Client: How does a binder grip a site built largely from small or greasy side chains, with charged ones scattered among them? My target is the bacterial DsrE family protein, tRNA 2-thiouridine synthesizing protein D, and my binder is a nanobody.

Target: MERAVVIINEAPSSMRAWNGFRLSGALIGADTKAEVFLLNDGAFCALKGQTTPDEISGQNTGAKIKELLGLGARIRLCTQCAQTRGITEGMVVEGVEWVSMVDLAKSIRESNKVVSF

Starting nanobody: QVQLVESGGGLVQAGGSLRLSCAASGNIGSVRRVGWYRQTPGSQRELVATILITPISGAGNTNYVDSVKGRFTISGDNAKNTVYLQMSSLKPEDTAVYYCNLGSYSLTISRLYDYWGQGTQVTVSS

Predicted structure:
Amino acid sequence: MERAVVIINEAPSSMRAWNGFRLSGALIGADTKAEVFLLNDGAFCALKGQTTPDEISGQNTGAKIKELLGLGARIRLCTQCAQTRGITEGMVVEGVEWVSMVDLAKSIRESNKVVSF
Amino acid sequence: QVQLVESGGGLVQAGGSLRLSCAASGNIGSVRRVGWYRQTPGSQRELVATILITPISGAGNTNYVDSVKGRFTISGDNAKNTVYLQMSSLKPEDTAVYYCNLGSYSLTISRLYDYWGQGTQVTVSS
């Protein structure tokens, strides 16, 4: 099975972040293992407790992460990026892996494709 | 609307084999994660095995809990929309109600729908 790294740098308010998650689901459907790395402001995408009223069609990256985890995607949060933003483990969706830039480098080296949002 | 029907449970002697089936009907998404879970009274459901099914390769990626590795095999028959759990070298501790779970992912609307079967009893006598 091919592997792809999807890097998400932008916060939940960005459609670019949203499309990174959407692409990750589509990659699984294309028989490609998706490894999503949350860097920089993308770290905020992993926060649990996000609530979006149905009436305004808001999008919930925490819920999307749970869905992708259920499909076997890996959601990997840069520890330093999270820590500099005051994000602690209790604030993050269960199943998200806390990783380093070394882990990203290894994943890039072992993957077939890398896409950044 | 998806319905799951488990079958193949029953009473078997220790060391024996059973094959469980999970047949799905209805509008099934093209990306699916199918899992077998088991539960004894007073305990939480325990994951046993999973298989990921995609429209390109079909049934490919499988995972097992350590206690069943080498004894149980999960497989899929996409033509029948059915997933199987072949259980061999059964032990009394495998006695449980076995549930099929389907995570059906719609690529069109990018949404996961989750479905459960009603369960099938497996009893392994000593």

Consultant: In general, it must cover nonpolar surface without burying charges that have no partner. All structures and binding effects we discuss are computed predictions, and none is a measurement. Numbering runs sequentially along each chain, with no antibody scheme. We compare each mutant with the incumbent, the best design so far.

Client: What does L112K do in the nanobody's CDR3?

Consultant: Predicted affinity falls steeply. L112 rests against the target's helical E67 and L71, whereas the mutant has no reliable pose. Lysine might seem a partner for E67, but losing leucine's nonpolar cover over L71 probably costs more.

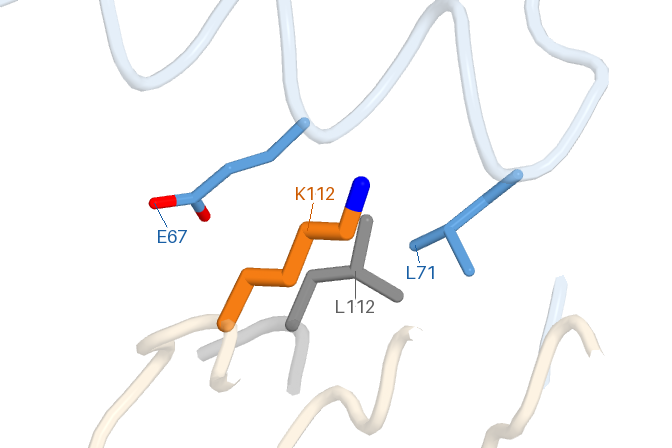
L112K beside target E67 and L71, with the old side chain gray, the new one orange and target residues blue. Each close-up shows one of several predicted models, with close polar atoms joined by dashes; the text follows the consensus of the predictions, so the two can differ.

Client: What about R33Y/L52N, in CDR1 and CDR2?

Consultant: The pair brings a large fall in predicted affinity. R33 hydrogen-bonds to the backbone of target G70, and L52 leans on target I28. Tyrosine may not reproduce that bond, and asparagine suits I28 poorly, but with no dependable pose I cannot apportion blame.

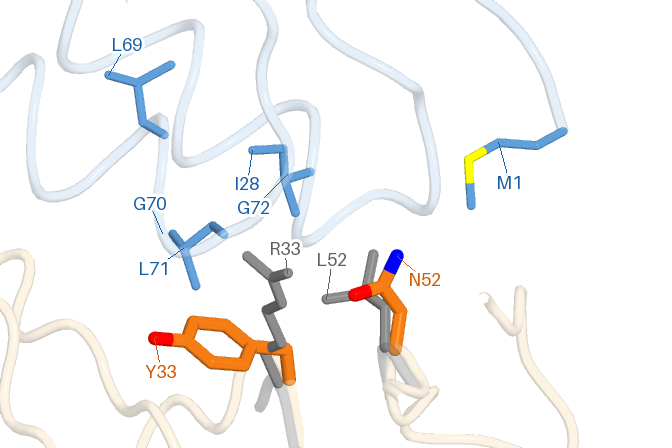
R33Y/L52N overlaid on the earlier pose, near target I28, G70 and L71.

Client: And S57R/L112R, in CDR2 and CDR3?

Consultant: Predicted affinity falls far, and the placement becomes uncertain. Binder S57 hydrogen-bonds to D31 in a target loop, while L112 covers E67 and L71. Both arginines are near acids, yet their bulk may not fit.

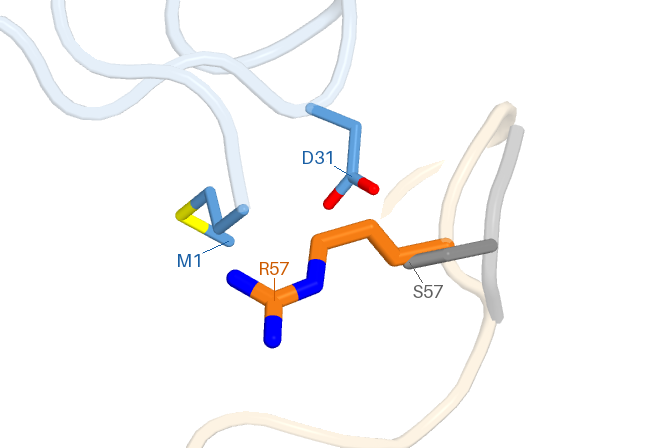
S57R overlaid on the earlier pose, near target M1 and D31.

Client: How does I56L/S110E fare, in those same loops?

Consultant: Predicted affinity rises, making this the incumbent. In CDR2, L56 touches target A30 and D31 just as isoleucine does. In CDR3, E110 keeps serine's backbone hydrogen bond to target K64, and also lies against target R22 in a salt bridge. That charge pair is the likelier source of the gain, though the edits are not separated.

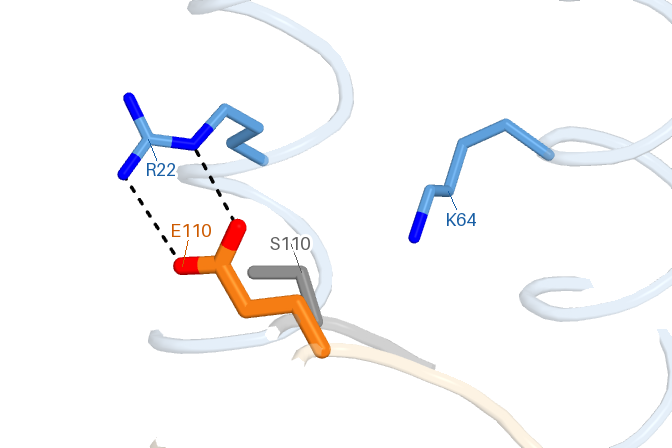
S110E with target R22 and K64.

Client: What happens with S57L/L112S?

Consultant: A large fall in predicted affinity follows, with no trustworthy pose. In the incumbent, binder S57 hydrogen-bonds to target D31, while L112 contacts E67, G70 and L71 and makes a backbone hydrogen bond to E67. Leucine at 57 lacks a polar side chain for the acid, and serine at 112 covers little. Either could matter.

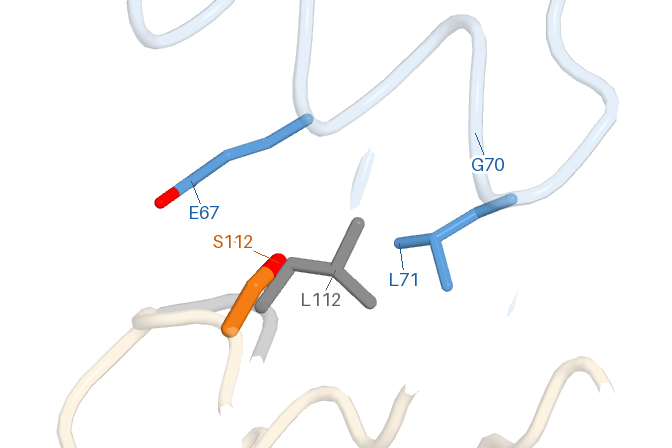
L112S with target E67, G70 and L71.

Client: Suppose CDR3 takes Y105N/L112R?

Consultant: Predicted affinity falls sharply. The ring of Y105 lies over target G25 and L71, so it shares L71 with L112. The mutant cannot be placed with confidence, plausibly because both nonpolar neighbours of that leucine turn polar.

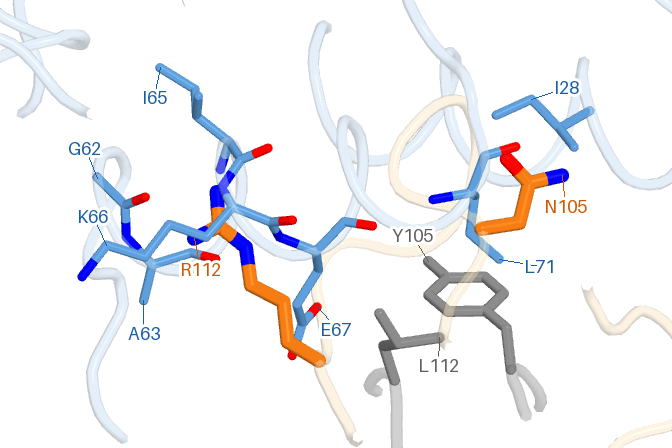
Y105N/L112R overlaid on the earlier pose, near target I28, E67 and L71.

Client: What about L112N alone?

Consultant: Again predicted affinity falls a long way, and the pose is unresolved. Asparagine is uncharged and close to leucine in size, so the likely trouble is polarity where L112 meets target L71.

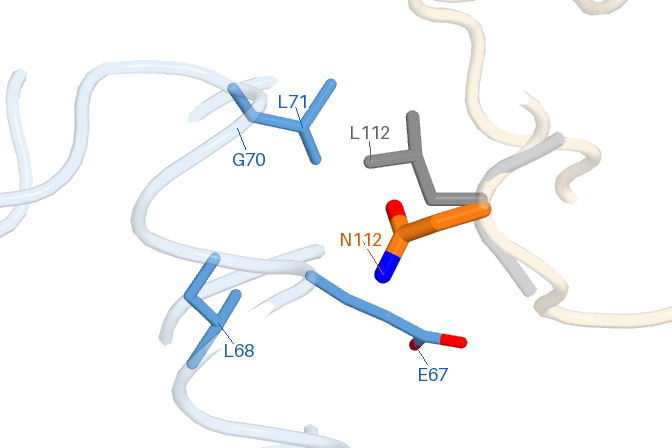
L112N overlaid on the earlier pose, near target E67, G70 and L71.

Client: And R33F/L56M?

Consultant: Predicted affinity falls heavily, leaving no credible pose. Phenylalanine cannot replace the side-chain hydrogen bond that R33 appears to give the G70 backbone. Methionine looks a milder change against target A30 and D31, but I cannot clear it.

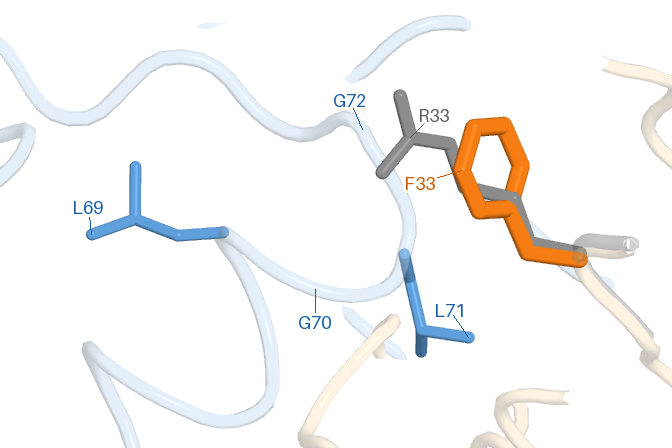
R33F overlaid on the earlier pose, near target G70, L71 and G72.

Client: How does S57G/Y105K compare?

Consultant: Its predicted affinity falls well below the incumbent's, and its placement is doubtful. Glycine removes the hydroxyl facing target D31 and may loosen CDR2. Lysine puts a charge where a flat ring covers target G25 and L71. Their effects cannot be told apart.

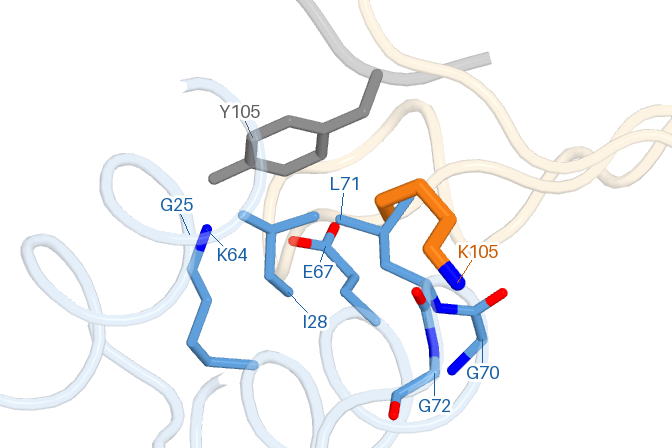
Y105K overlaid on the earlier pose, with target residues including G25 and L71.

Client: What does R33K/G103L do, in CDR1 and CDR3?

Consultant: Predicted affinity rises, and both edits join the incumbent. K33 preserves arginine's hydrogen bond to the G70 backbone and its contact with target L71. G103 has no lasting contact, but L103 settles against G70. A target glycine leaves room for a nonpolar side chain to approach the helix, which may explain the gain, although lysine could contribute too.

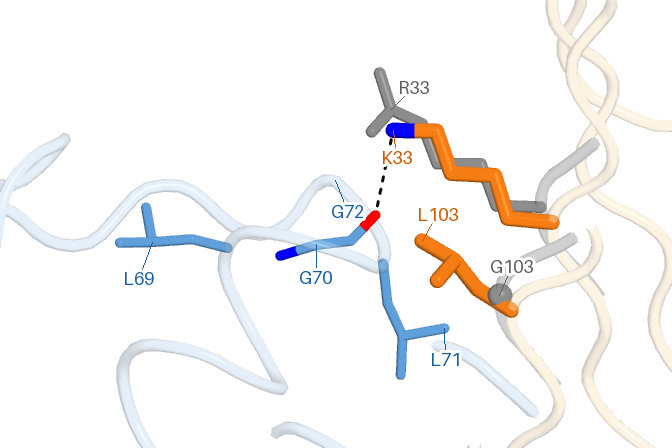
R33K/G103L with target L69, G70, L71 and G72.

Client: What about L112H?

Consultant: The fall in predicted affinity is large, and no firm pose emerges. Histidine offers bulk, but its flat, polar ring seems a poor substitute for leucine against target E67 and L71. That fits the behaviour of lysine and asparagine here.

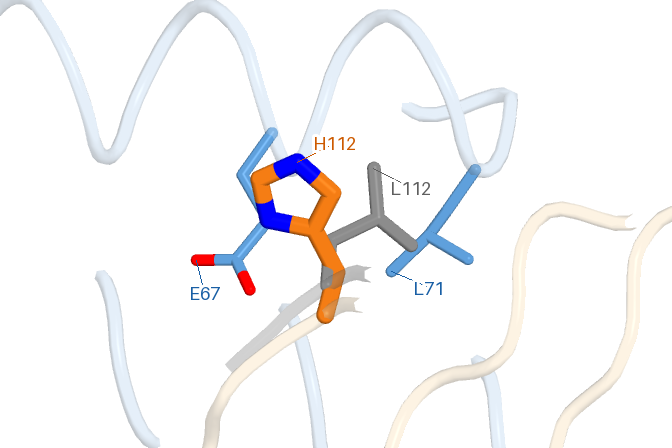
L112H with target E67 and L71.

Client: And E110Q/R111P in CDR3?

Consultant: Predicted affinity falls markedly, with the pose in doubt. Glutamine lacks the charge for the salt bridge to target R22. R111 only grazes target E67, but proline could bend the backbone between E110 and L112, which both make backbone hydrogen bonds to the target. So this does not isolate the salt bridge.

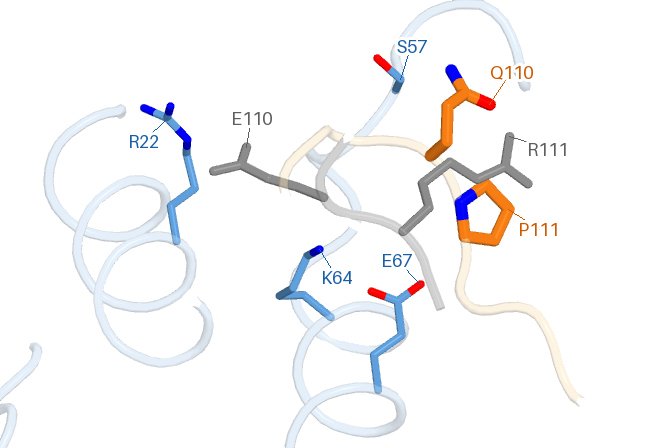
E110Q/R111P overlaid on the earlier pose, near target R22, K64 and E67.

Client: What comes of L107H, also in CDR3?

Consultant: Predicted affinity falls greatly. L107 sits against G29 in a target helix, while histidine merely brushes G25, A26 and G29. These small residues offer little polar side-chain chemistry, so close nonpolar contact probably serves better.

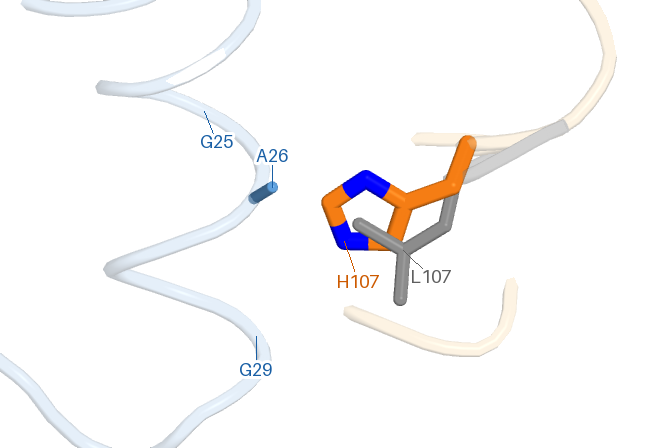
L107H with target G25, A26 and G29.

Client: What if we restore the original residues with L56I/E110S?

Consultant: Then predicted affinity falls, though less drastically. I56 still touches target A30 and D31, and S110 keeps the backbone bond to K64. The R22 salt bridge disappears, however, as does the backbone bond from L112 to E67. This suggests that E110 helps seat CDR3, although position 56 again changes with it.

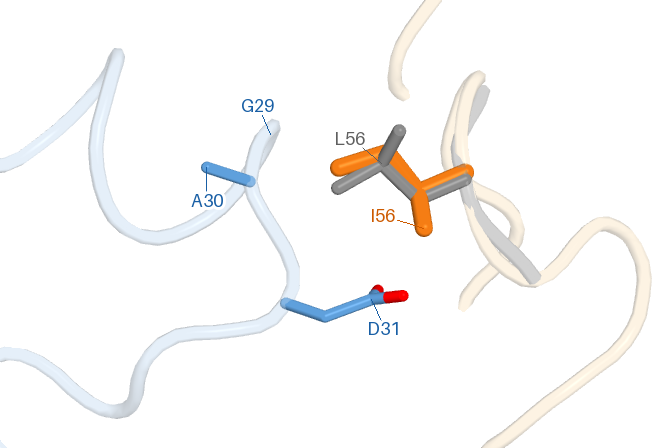
L56I with target G29, A30 and D31.

Client: How about S57N in CDR2?

Consultant: Predicted affinity rises, and this mutant becomes the incumbent. N57 rests against target D31 without serine's hydrogen bonds. Binder T54 also loses its bond to D31 and L56 its contact there, while framework N61 gains a hydrogen bond to it. The edit earns the credit, but this reshuffle does not clearly explain why it helps.

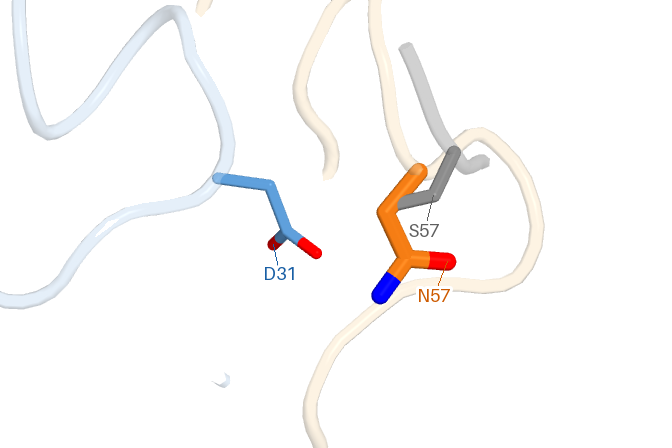
S57N with target D31.

Client: What does V31N do in the nanobody's CDR1?

Consultant: It brings a steep fall in predicted affinity and an unreliable pose. Binder V31 only skims target I28, G29 and L71, so lost contact hardly explains that. Perhaps valine supports the loop's shape, or an amide is unwelcome beside this nonpolar patch.

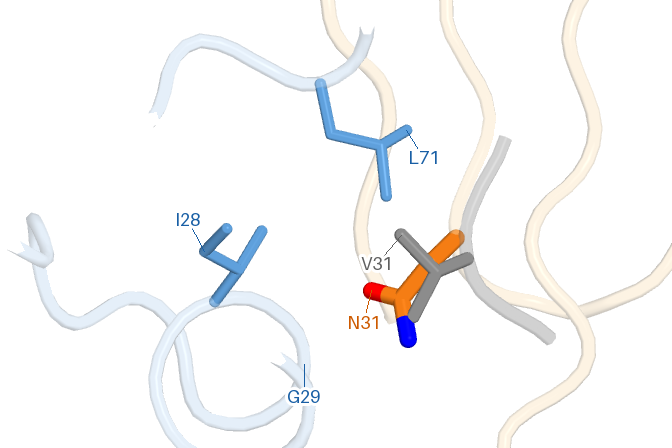
V31N with target I28, G29 and L71.

Client: And K33A/T108I, in CDR1 and CDR3?

Consultant: Predicted affinity falls substantially, without a convincing pose. Alanine cannot give lysine's hydrogen bond to target G70 and is probably too short to reach L71. T108 has no persistent target contact, yet isoleucine could still disturb CDR3. The lost bond is my suspect, consistent with the aromatic replacements at 33, but none of those edits comes alone.

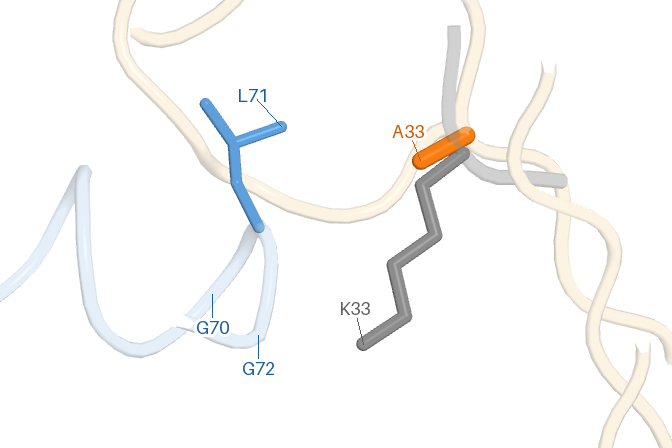
K33A overlaid on the earlier pose, near target G70, L71 and G72.

Client: Which design comes out best overall?

Consultant: The one carrying R33K/I56L/S57N/G103L/S110E. Its predicted affinity rises far above the starting nanobody's, and its modelled interface is confident.

Final nanobody: QVQLVESGGGLVQAGGSLRLSCAASGNIGSVRKVGWYRQTPGSQRELVATILITPLNGAGNTNYVDSVKGRFTISGDNAKNTVYLQMSSLKPEDTAVYYCNLLSYSLTIERLYDYWGQGTQVTVSS

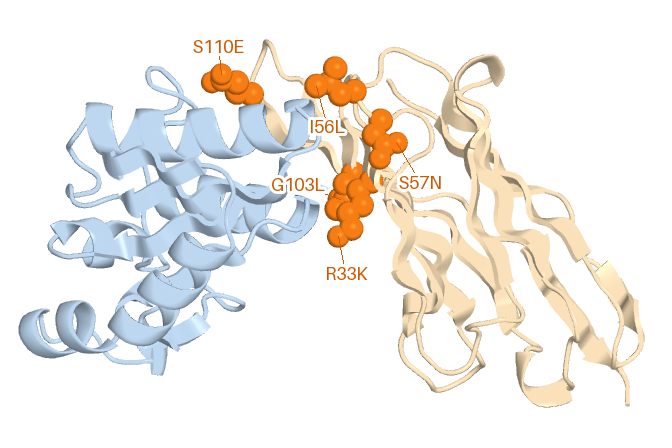
The final complex, with the target pale blue, the binder pale orange and side chains that differ from the start as orange spheres.

Client: So what does this target want from a binder?

Consultant: The predictions favor nonpolar cover across its helices: binder L112 on E67 and L71, Y105 on G25 and L71, L107 on G29, and L103 on G70, with V31 kept nearby. Single edits support the choices at 112, 107 and 31, while the case for 105 and 103 rests on pairs.

Around that patch, they favor a long, positive hydrogen-bond donor at binder 33 for the G70 backbone, and an acid at 110 for target R22, both also inferred from paired edits. In CDR2, they favor a branched nonpolar residue at 56 against target A30, and asparagine at 57 beside target D31, with binder N61 supplying a hydrogen bond.

They disfavor polar or charged replacements in the nonpolar patch, and mutants with an aromatic residue or alanine at 33, or with proline at 111 alongside a neutral 110. A nearby target acid is not reason enough to trade a well-seated leucine for a positive charge.